A tryptophan on one strand of the Lysinibacillus wall-associated protein is the landmark of this site, a stretch of sheet that mixes hydrophobic side chains with arginines. The binder is a 67-residue, three-helix miniprotein. All structures and binding outcomes here are computed predictions, with nothing measured in an assay.

Target sequence: MTSSLGAKIDVTRNELGNVLQMTVSRSEQAQWTASMQYNELGQEIERILPGDVISKWQYDITGRPTHHRVSSQSRDTRRRAYNWDVNHQLRSMVNELTGVKVTYGYDEFSNRVGQSRQSSI

Starting binder: MTEEEVAEYLLRLQEMYRKGKVSPDEVKEFAEAGLDVYLGGKSSLTPEEKEEAEAAVERFMRLAAAQ

Folding the sequences together gives this model.
């Protein structure tokens, strides 16, 4: 795909439509490329950006994110930990670089029981 | 953010990085944020995470406009 500014965009996807690679270039300028890997649930587990930037997601067995780490040259630029309760509600997120913790409260109306949605299409 | 919009965003970011107008740390932050906004529109990230990425994208767009 070519943008209105003459940029060439190449996006490669798997059969589920998830982006595997995105390359942006203009004429004969240096290309910018990002690549992604996904688990069997279609969730991102790794993203590699120019400059040796590596972003990794970890998930529990039910597919809930438990940790996100972004690093460059062995130095962390983002570290977040996620805690989930037994009812699959996100209880807290900790920014491990700043020490800031966000806690989420739920009452009888914050989780719509019985509502079903297909997210695979 | 549309596919065309994110591509133009990343190209502009790459250009400014090549010209030394953004630092290596800034290019990493802005690239991650741009992809988060593009991909996060189809994810279940928290509203706060989406807002953080959108704010970083806005910061870059202001830097780019000042050039």
């Amino acid at each position: 795909m070519t943008s209105s500014l003459g940029a060439k965009i190449d996006v490669t996807r798997n059969e589920l439509g998830n982006v595997l690679q995105m390359t942006v270039s203009r004429s004969e300028q240096a290309q910018w490329t990002a690549s992604m890997q996904y688990n069997e649930l279609g969730q991102e587990i790794e993203r590699i950006l120019p400059g040796d930037v590596i972003s990794k997601w970890q998930y529990d067995i039910t597919g809930r994110p438990t940790h996100h780490r972004v690093s460059s040259q062995s130095r962390d630029t983002r570290r977040r930990a996620y805690n989930w309760d037994v009812n699959h509600q996100l209880r807290s997120m900790v920014n491990e670089l700043t020490g800031v913790k966000v806690t989420y409260g739920y009452d009888e109306f914050s989780n719509r029981v019985g509502q079903s949605r297909q997210s695979s299409i | 953010m549309t596919e065309e919009e994110v591509a133009e965003y990343l190209l502009r970011l790459q250009e400014m990085y090549r010209k030394g107008k953004v630092s290596p740390d800034e290019v990493k932050e802005f690239a991650e944020a741009g992809l988060d906004v593009y991909l996060g529109g189809k994810s279940s990230l928290t509203p706060e995470e989406k807002e953080e990425a959108e704010a970083a994208v806005e910061r870059f767009m202001r830097l780019a406009a000042a050039q």

That landmark is target Trp32, and binder helix 1 lies against it and the target's Ile9, Met22 and Val24. Helix 2 crosses target Arg47 and Leu49, while helix 3 presents glutamates to target Arg80. Each round mutates the parent, meaning the best design so far, and is judged against it.

Round 1 combines p.Glu32Thr and p.Tyr38Ile, and predicted affinity falls sharply. In the parent's helix 2, Glu32 hydrogen bonds to target Ser55 and Tyr38 rests on target Met22. Both replacements are shorter and β-branched, which could cost reach and helix stability. The variant has no reliable docked pose, however, and the blame cannot be divided.

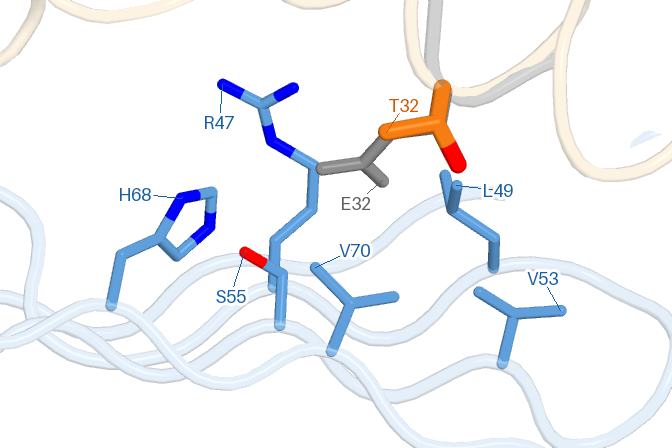
Binder p.Glu32Thr, with the old side chain in gray, the new in orange, and target residues including Arg47, Leu49 and Ser55 in blue. Throughout, dashed lines are the polar contacts of just the one model drawn; only those that persist from model to model count as bonds in the text.

Round 2 tries p.Val6Leu, which leaves predicted affinity about level. Leucine meets target Met22 from helix 1 just as valine does, so there seems to be room for another carbon but little reward for it. The parent stays.

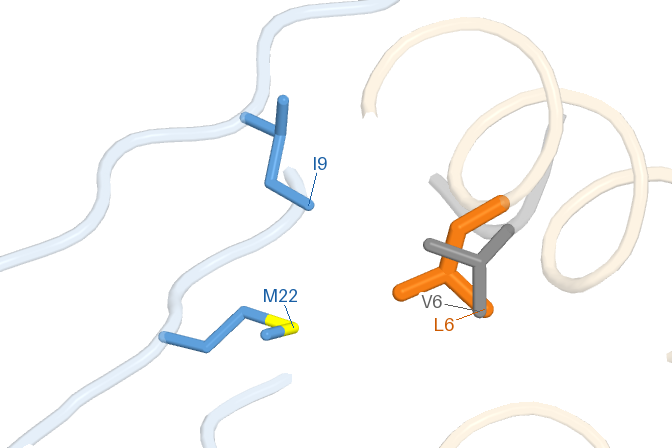
Binder p.Val6Leu beside target Ile9 and Met22.

With p.Glu32Asp and p.Glu49Leu in round 3, predicted affinity hardly moves. Binder position 32 trades its hydrogen bond to target Ser55 for a salt bridge and backbone hydrogen bond with target Arg47, plus contact with target Leu49. On helix 3, the new leucine gives up the salt bridge to target Arg80 and hydrogen bond to Tyr82, and lies against the target's Trp57 and Tyr82 rings. Gains may offset losses, and neither mutation is kept.

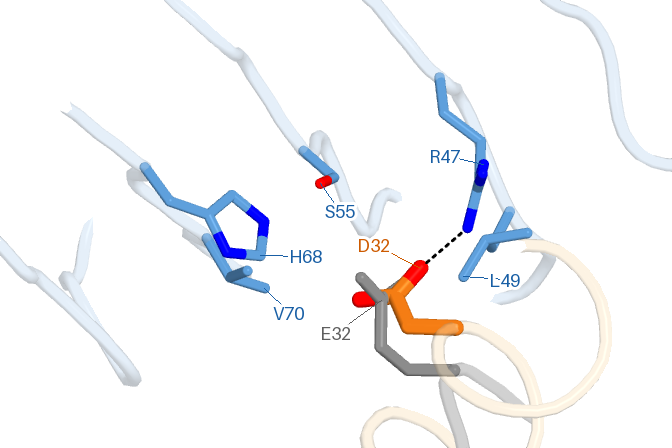
Binder p.Glu32Asp among target Arg47, Leu49, Ser55, His68 and Val70.

Round 4 pairs p.Asp36Phe with p.Glu52Ala, and predicted affinity falls. The parent's Asp36, on helix 2, forms a salt bridge with target Arg47, as Glu52 on helix 3 does with target Arg80. Neither replacement carries a charge, which plausibly explains the loss, though the variant's placement is too uncertain to check.

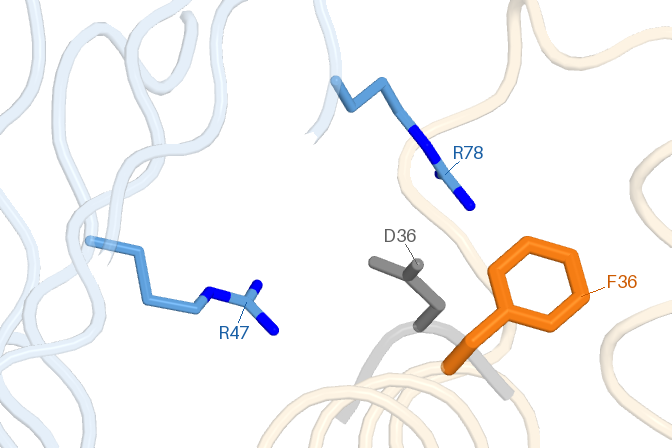
Binder p.Asp36Phe with target Arg47 and Arg78.

In round 5, p.Leu10Tyr and p.Glu49Lys together lower predicted affinity. Binder Leu10 normally sits against target Trp32, where tyrosine may be too bulky. Lysine would put a positive charge where binder Glu49 pairs with target Arg80. Since round 3 tolerates losing that pair, repulsion is a better suspect than the missing bridge, but no dependable pose emerges and either mutation could be responsible.

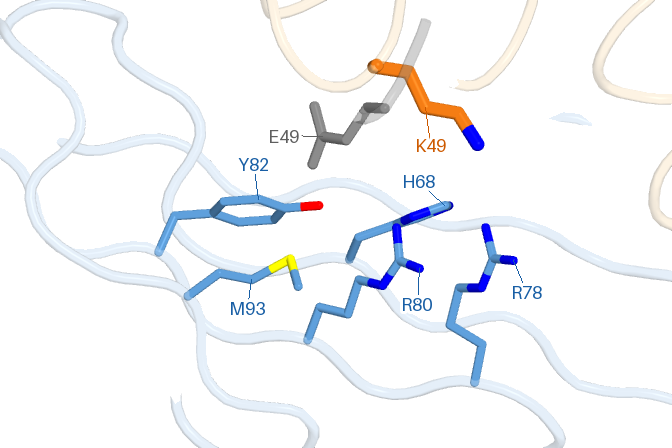
Binder p.Glu49Lys near target Arg78, Arg80 and Tyr82.

Round 6 makes p.Glu3Tyr alone, and predicted affinity drops. Glu3, near the start of binder helix 1, only grazes target Met1, Ile9, Val11 and Arg13. The tyrosine variant cannot be placed with confidence, and such faint contacts do not explain the result.

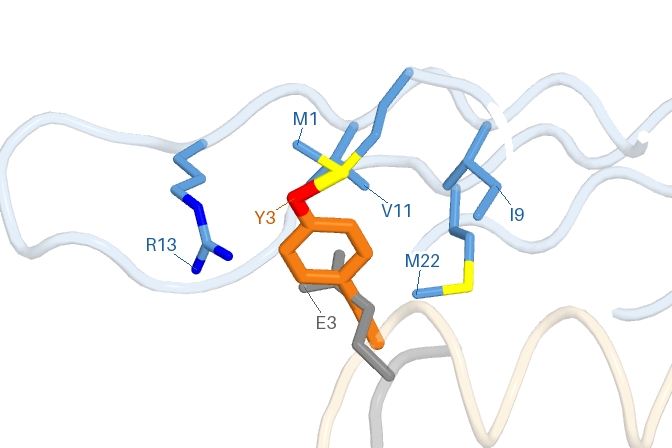
Binder p.Glu3Tyr with target Met1, Ile9, Val11 and Arg13.

Round 7 brings p.Ala7Met and p.Glu52Asp, with a steep fall in predicted affinity. The parent's Ala7 tucks its methyl group against target Ile9 and Val24, where methionine may not fit. Aspartate keeps the charge at binder position 52 but may fall short of target Arg80. Without a trustworthy pose, both ideas remain guesses.

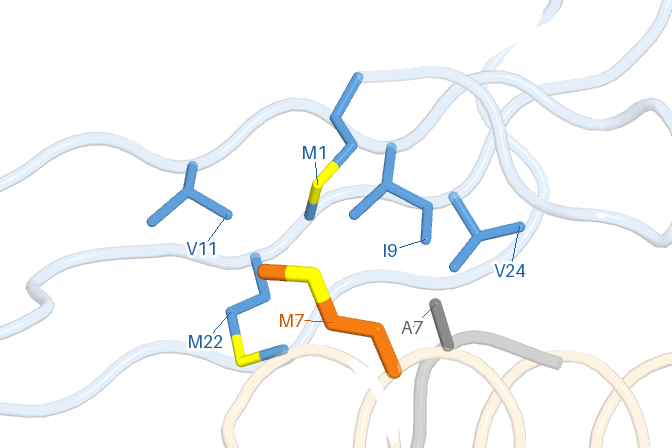
Binder p.Ala7Met among target Ile9, Val11, Met22 and Val24.

For p.Asp36Glu in round 8, predicted affinity falls. The parent's aspartate pairs with target Arg47, and glutamate offers the same charge one methylene farther out, yet no convincing complex forms. This suggests that the position depends on side-chain length and geometry, and that charge alone is insufficient.

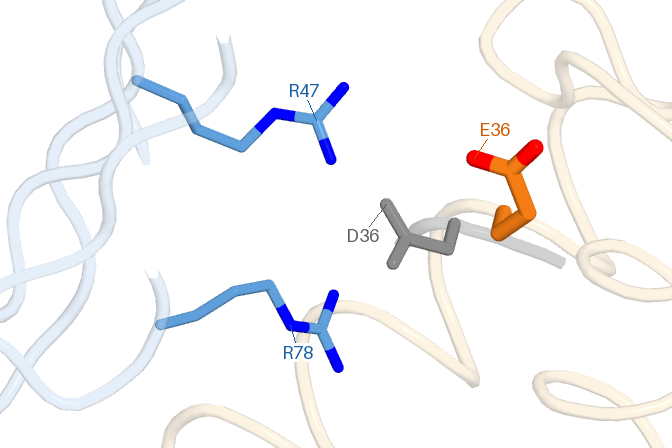
Binder p.Asp36Glu beside target Arg47 and Arg78.

Round 9 introduces p.Ala7Ser and p.Leu10Pro, and predicted affinity goes down. Serine brings a hydroxyl to the spot facing the target's nonpolar Ile9 and Val24. Proline removes the leucine that covers target Trp32 and probably distorts helix 1, since it cannot donate a backbone hydrogen bond. The binding mode is unresolved, as is each mutation's share.

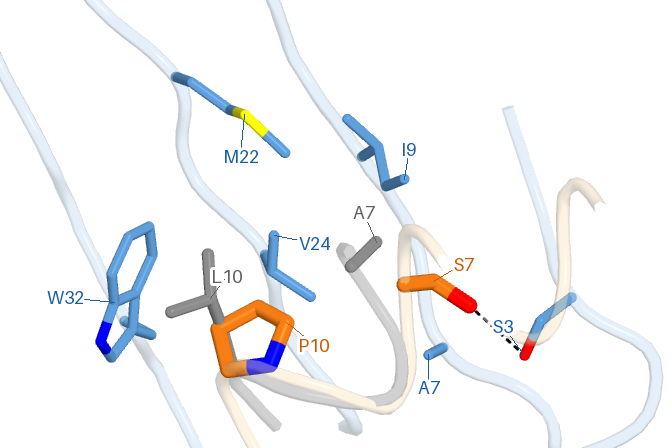
Binder p.Ala7Ser and p.Leu10Pro with target Ile9, Val24 and Trp32.

Round 10 is p.Tyr38Phe, and predicted affinity holds steady. The ring still leans on target Met22, so the tyrosine hydroxyl appears dispensable. The starting design remains the parent.

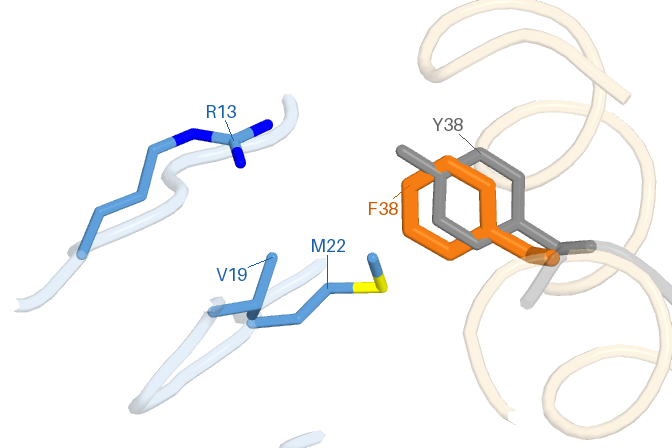
Binder p.Tyr38Phe near target Arg13, Val19 and Met22.

Round 11 makes p.Leu35Val, and predicted affinity rises sharply. Leucine on helix 2 touches target Met36, Arg47 and Leu49, whereas valine touches target Met22, Trp32 and Arg47. Helix 1 gains too, with binder Val6 reaching target Ile9 and binder Ala7 meeting the target's Ala7 and Lys8. A smaller hydrophobic side chain may let both helices settle more snugly onto the sheet. This variant becomes the parent.

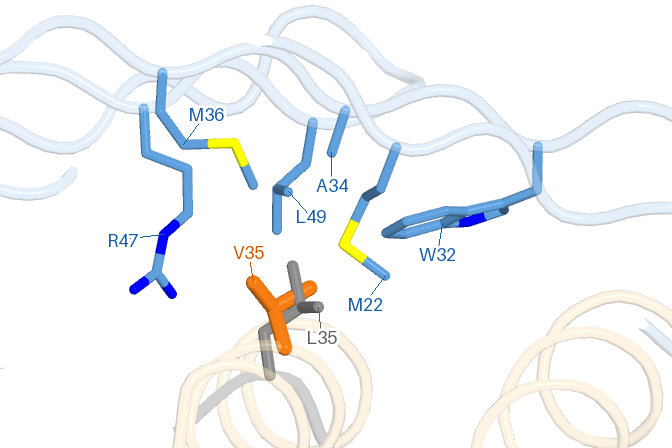
Binder p.Leu35Val among target Met22, Trp32, Met36, Arg47 and Leu49.

In round 12, p.Asp36Gln and p.Glu52Gln send predicted affinity far below the new parent's. The salt bridges to target Arg47 and Arg80 disappear, and neither glutamine finds a lasting partner. The binder also shifts, pulling its Lys28 off target Ser72 and its Ala7 off target Lys8. Neutral amides seem poor substitutes for acids opposite these arginines, although one site could account for most of the loss.

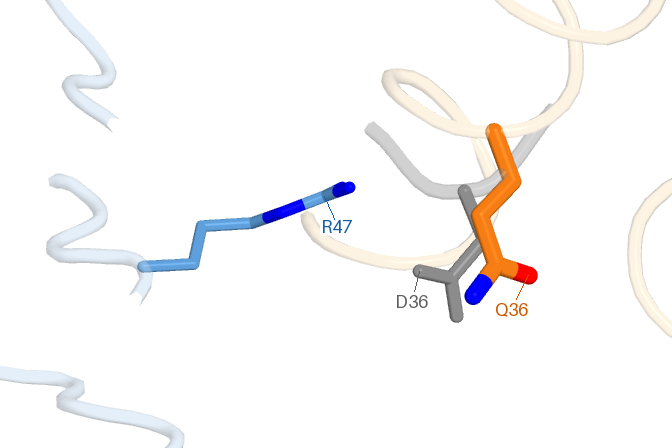
Binder p.Asp36Gln with target Arg47.

Round 13 tests p.Val6Ile, with essentially no change in predicted affinity. Isoleucine keeps valine's hydrophobic contact with target Ile9. Hydrogen bonds appear from binder Glu8 to the backbone of target Ala7 and from binder Ser44 to target Tyr59, without evident benefit. The parent is unchanged.

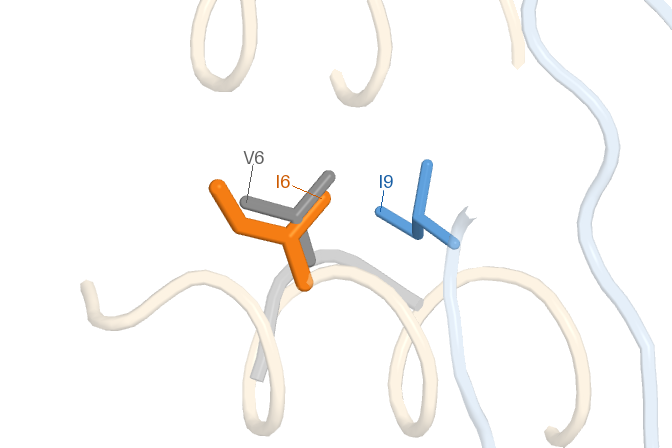
Binder p.Val6Ile beside target Ile9.

Round 14 combines p.Val6Ile with p.Val27Asn, and predicted affinity climbs by a wide margin. Binder Ile6 again lies on target Ile9. On helix 2, Val27 has no consistent partner, but asparagine hydrogen bonds to the backbone of Pro50 in a target loop. Binder Tyr17 now engages target Gly51 and Gln73, and binder Gln14 bonds to the backbone of target Gln31, while binder Lys28 loses its hydrogen bond to target Ser72. Because p.Val6Ile alone is neutral on the same parent, the asparagine probably drives the gain, perhaps by securing this edge of the interface. Both mutations carry forward.

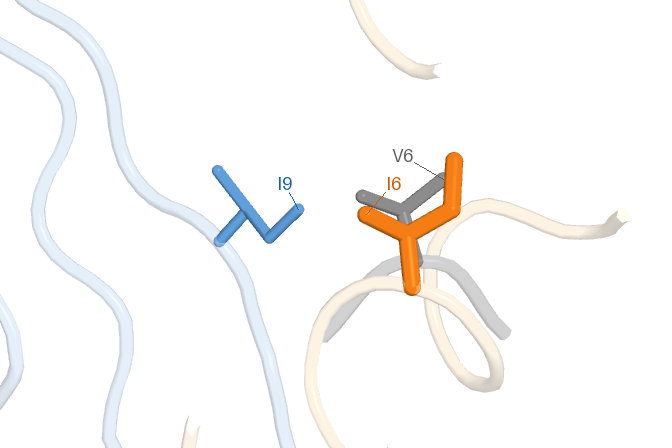
Binder p.Val6Ile, one of this round's mutations, with target Ile9.

With p.Glu4Ile in round 15, predicted affinity stays about the same. Glu4 on helix 1 hydrogen bonds to target Ser4 and the backbone of Gly6, while isoleucine merely brushes target Ala7. Those bonds to a loop may be worth little when water can replace them. The mutation is not retained.

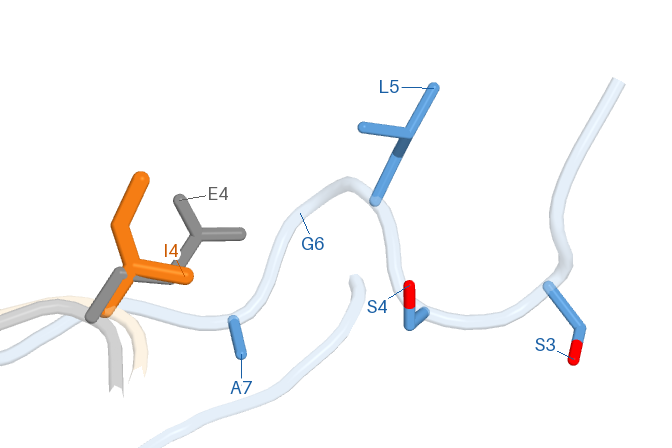
Binder p.Glu4Ile alongside target Ser3, Ser4, Leu5, Gly6 and Ala7.

Round 16 pairs p.Gln14Arg with p.Lys28Ala, and predicted affinity is roughly unchanged. Arginine preserves the binder's hydrogen bond to the target Gln31 backbone and its contact with Trp32, and adds packing against Gln31. Alanine keeps target Val53 but loses Val70 and Ser72, while removing a positive charge near target Arg78. Lost packing and relieved repulsion may cancel, and the parent stands.

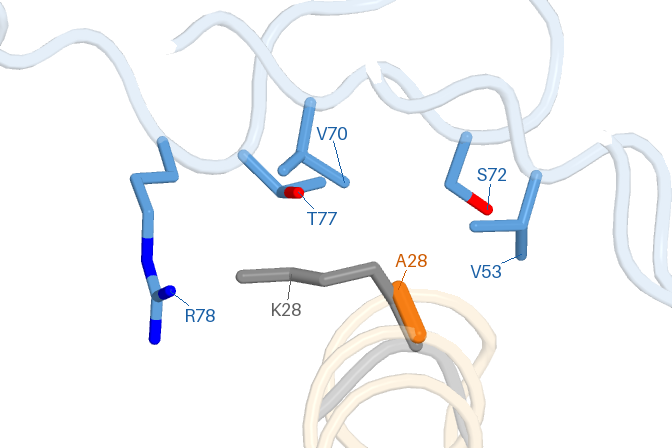
Binder p.Lys28Ala with target Val53, Val70, Ser72 and Arg78.

The best design overall is the round 14 variant, carrying p.Val6Ile, p.Val27Asn and p.Leu35Val. Its predicted affinity is far above that of the start, and its interface is modelled with confidence.

Final binder: MTEEEIAEYLLRLQEMYRKGKVSPDENKEFAEAGVDVYLGGKSSLTPEEKEEAEAAVERFMRLAAAQ

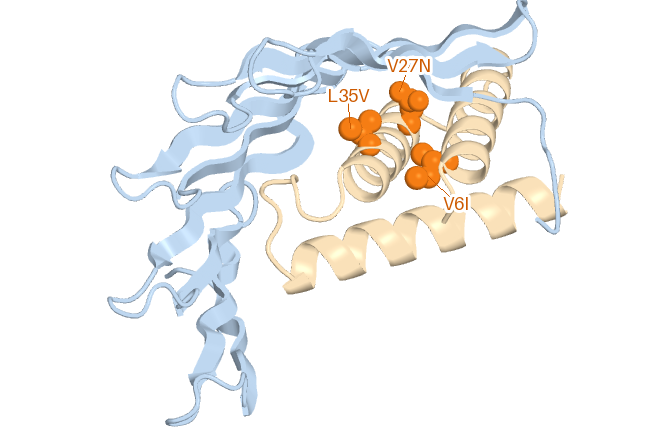
The whole final complex, with the target in pale blue, the binder in pale orange, and the side chains from p.Val6Ile, p.Val27Asn and p.Leu35Val as orange spheres.

For this target, the predictions favor a closely fitted hydrophobic center. The clearest preference is for valine over leucine at binder position 35, against target Trp32, Arg47 and Leu49. Binder Ala7, Leu10 and Leu11 cover the neighboring strands. Binder position 6 accepts valine, leucine or isoleucine, and position 38 takes tyrosine or phenylalanine against target Met22.

Around that center, they favor well-placed polar groups on the binder: asparagine at 27 for the target Pro50 backbone, aspartate rather than glutamate at 36 for target Arg47, and probably an acid at 32 for the same arginine and glutamate at 52 for target Arg78 and Arg80. Binder positions 4, 14, 28 and 49 each tolerate a substitution despite their modelled contacts.

The predictions argue directly against lengthening binder Asp36 or putting tyrosine at position 3. On the weaker evidence of paired mutations, they also disfavor neutralizing the binder's acids at 32, 36 and 52, reversing the charge at 49, replacing Ala7 with a larger or polar residue, giving up the ring at 38, and putting tyrosine or proline in place of Leu10.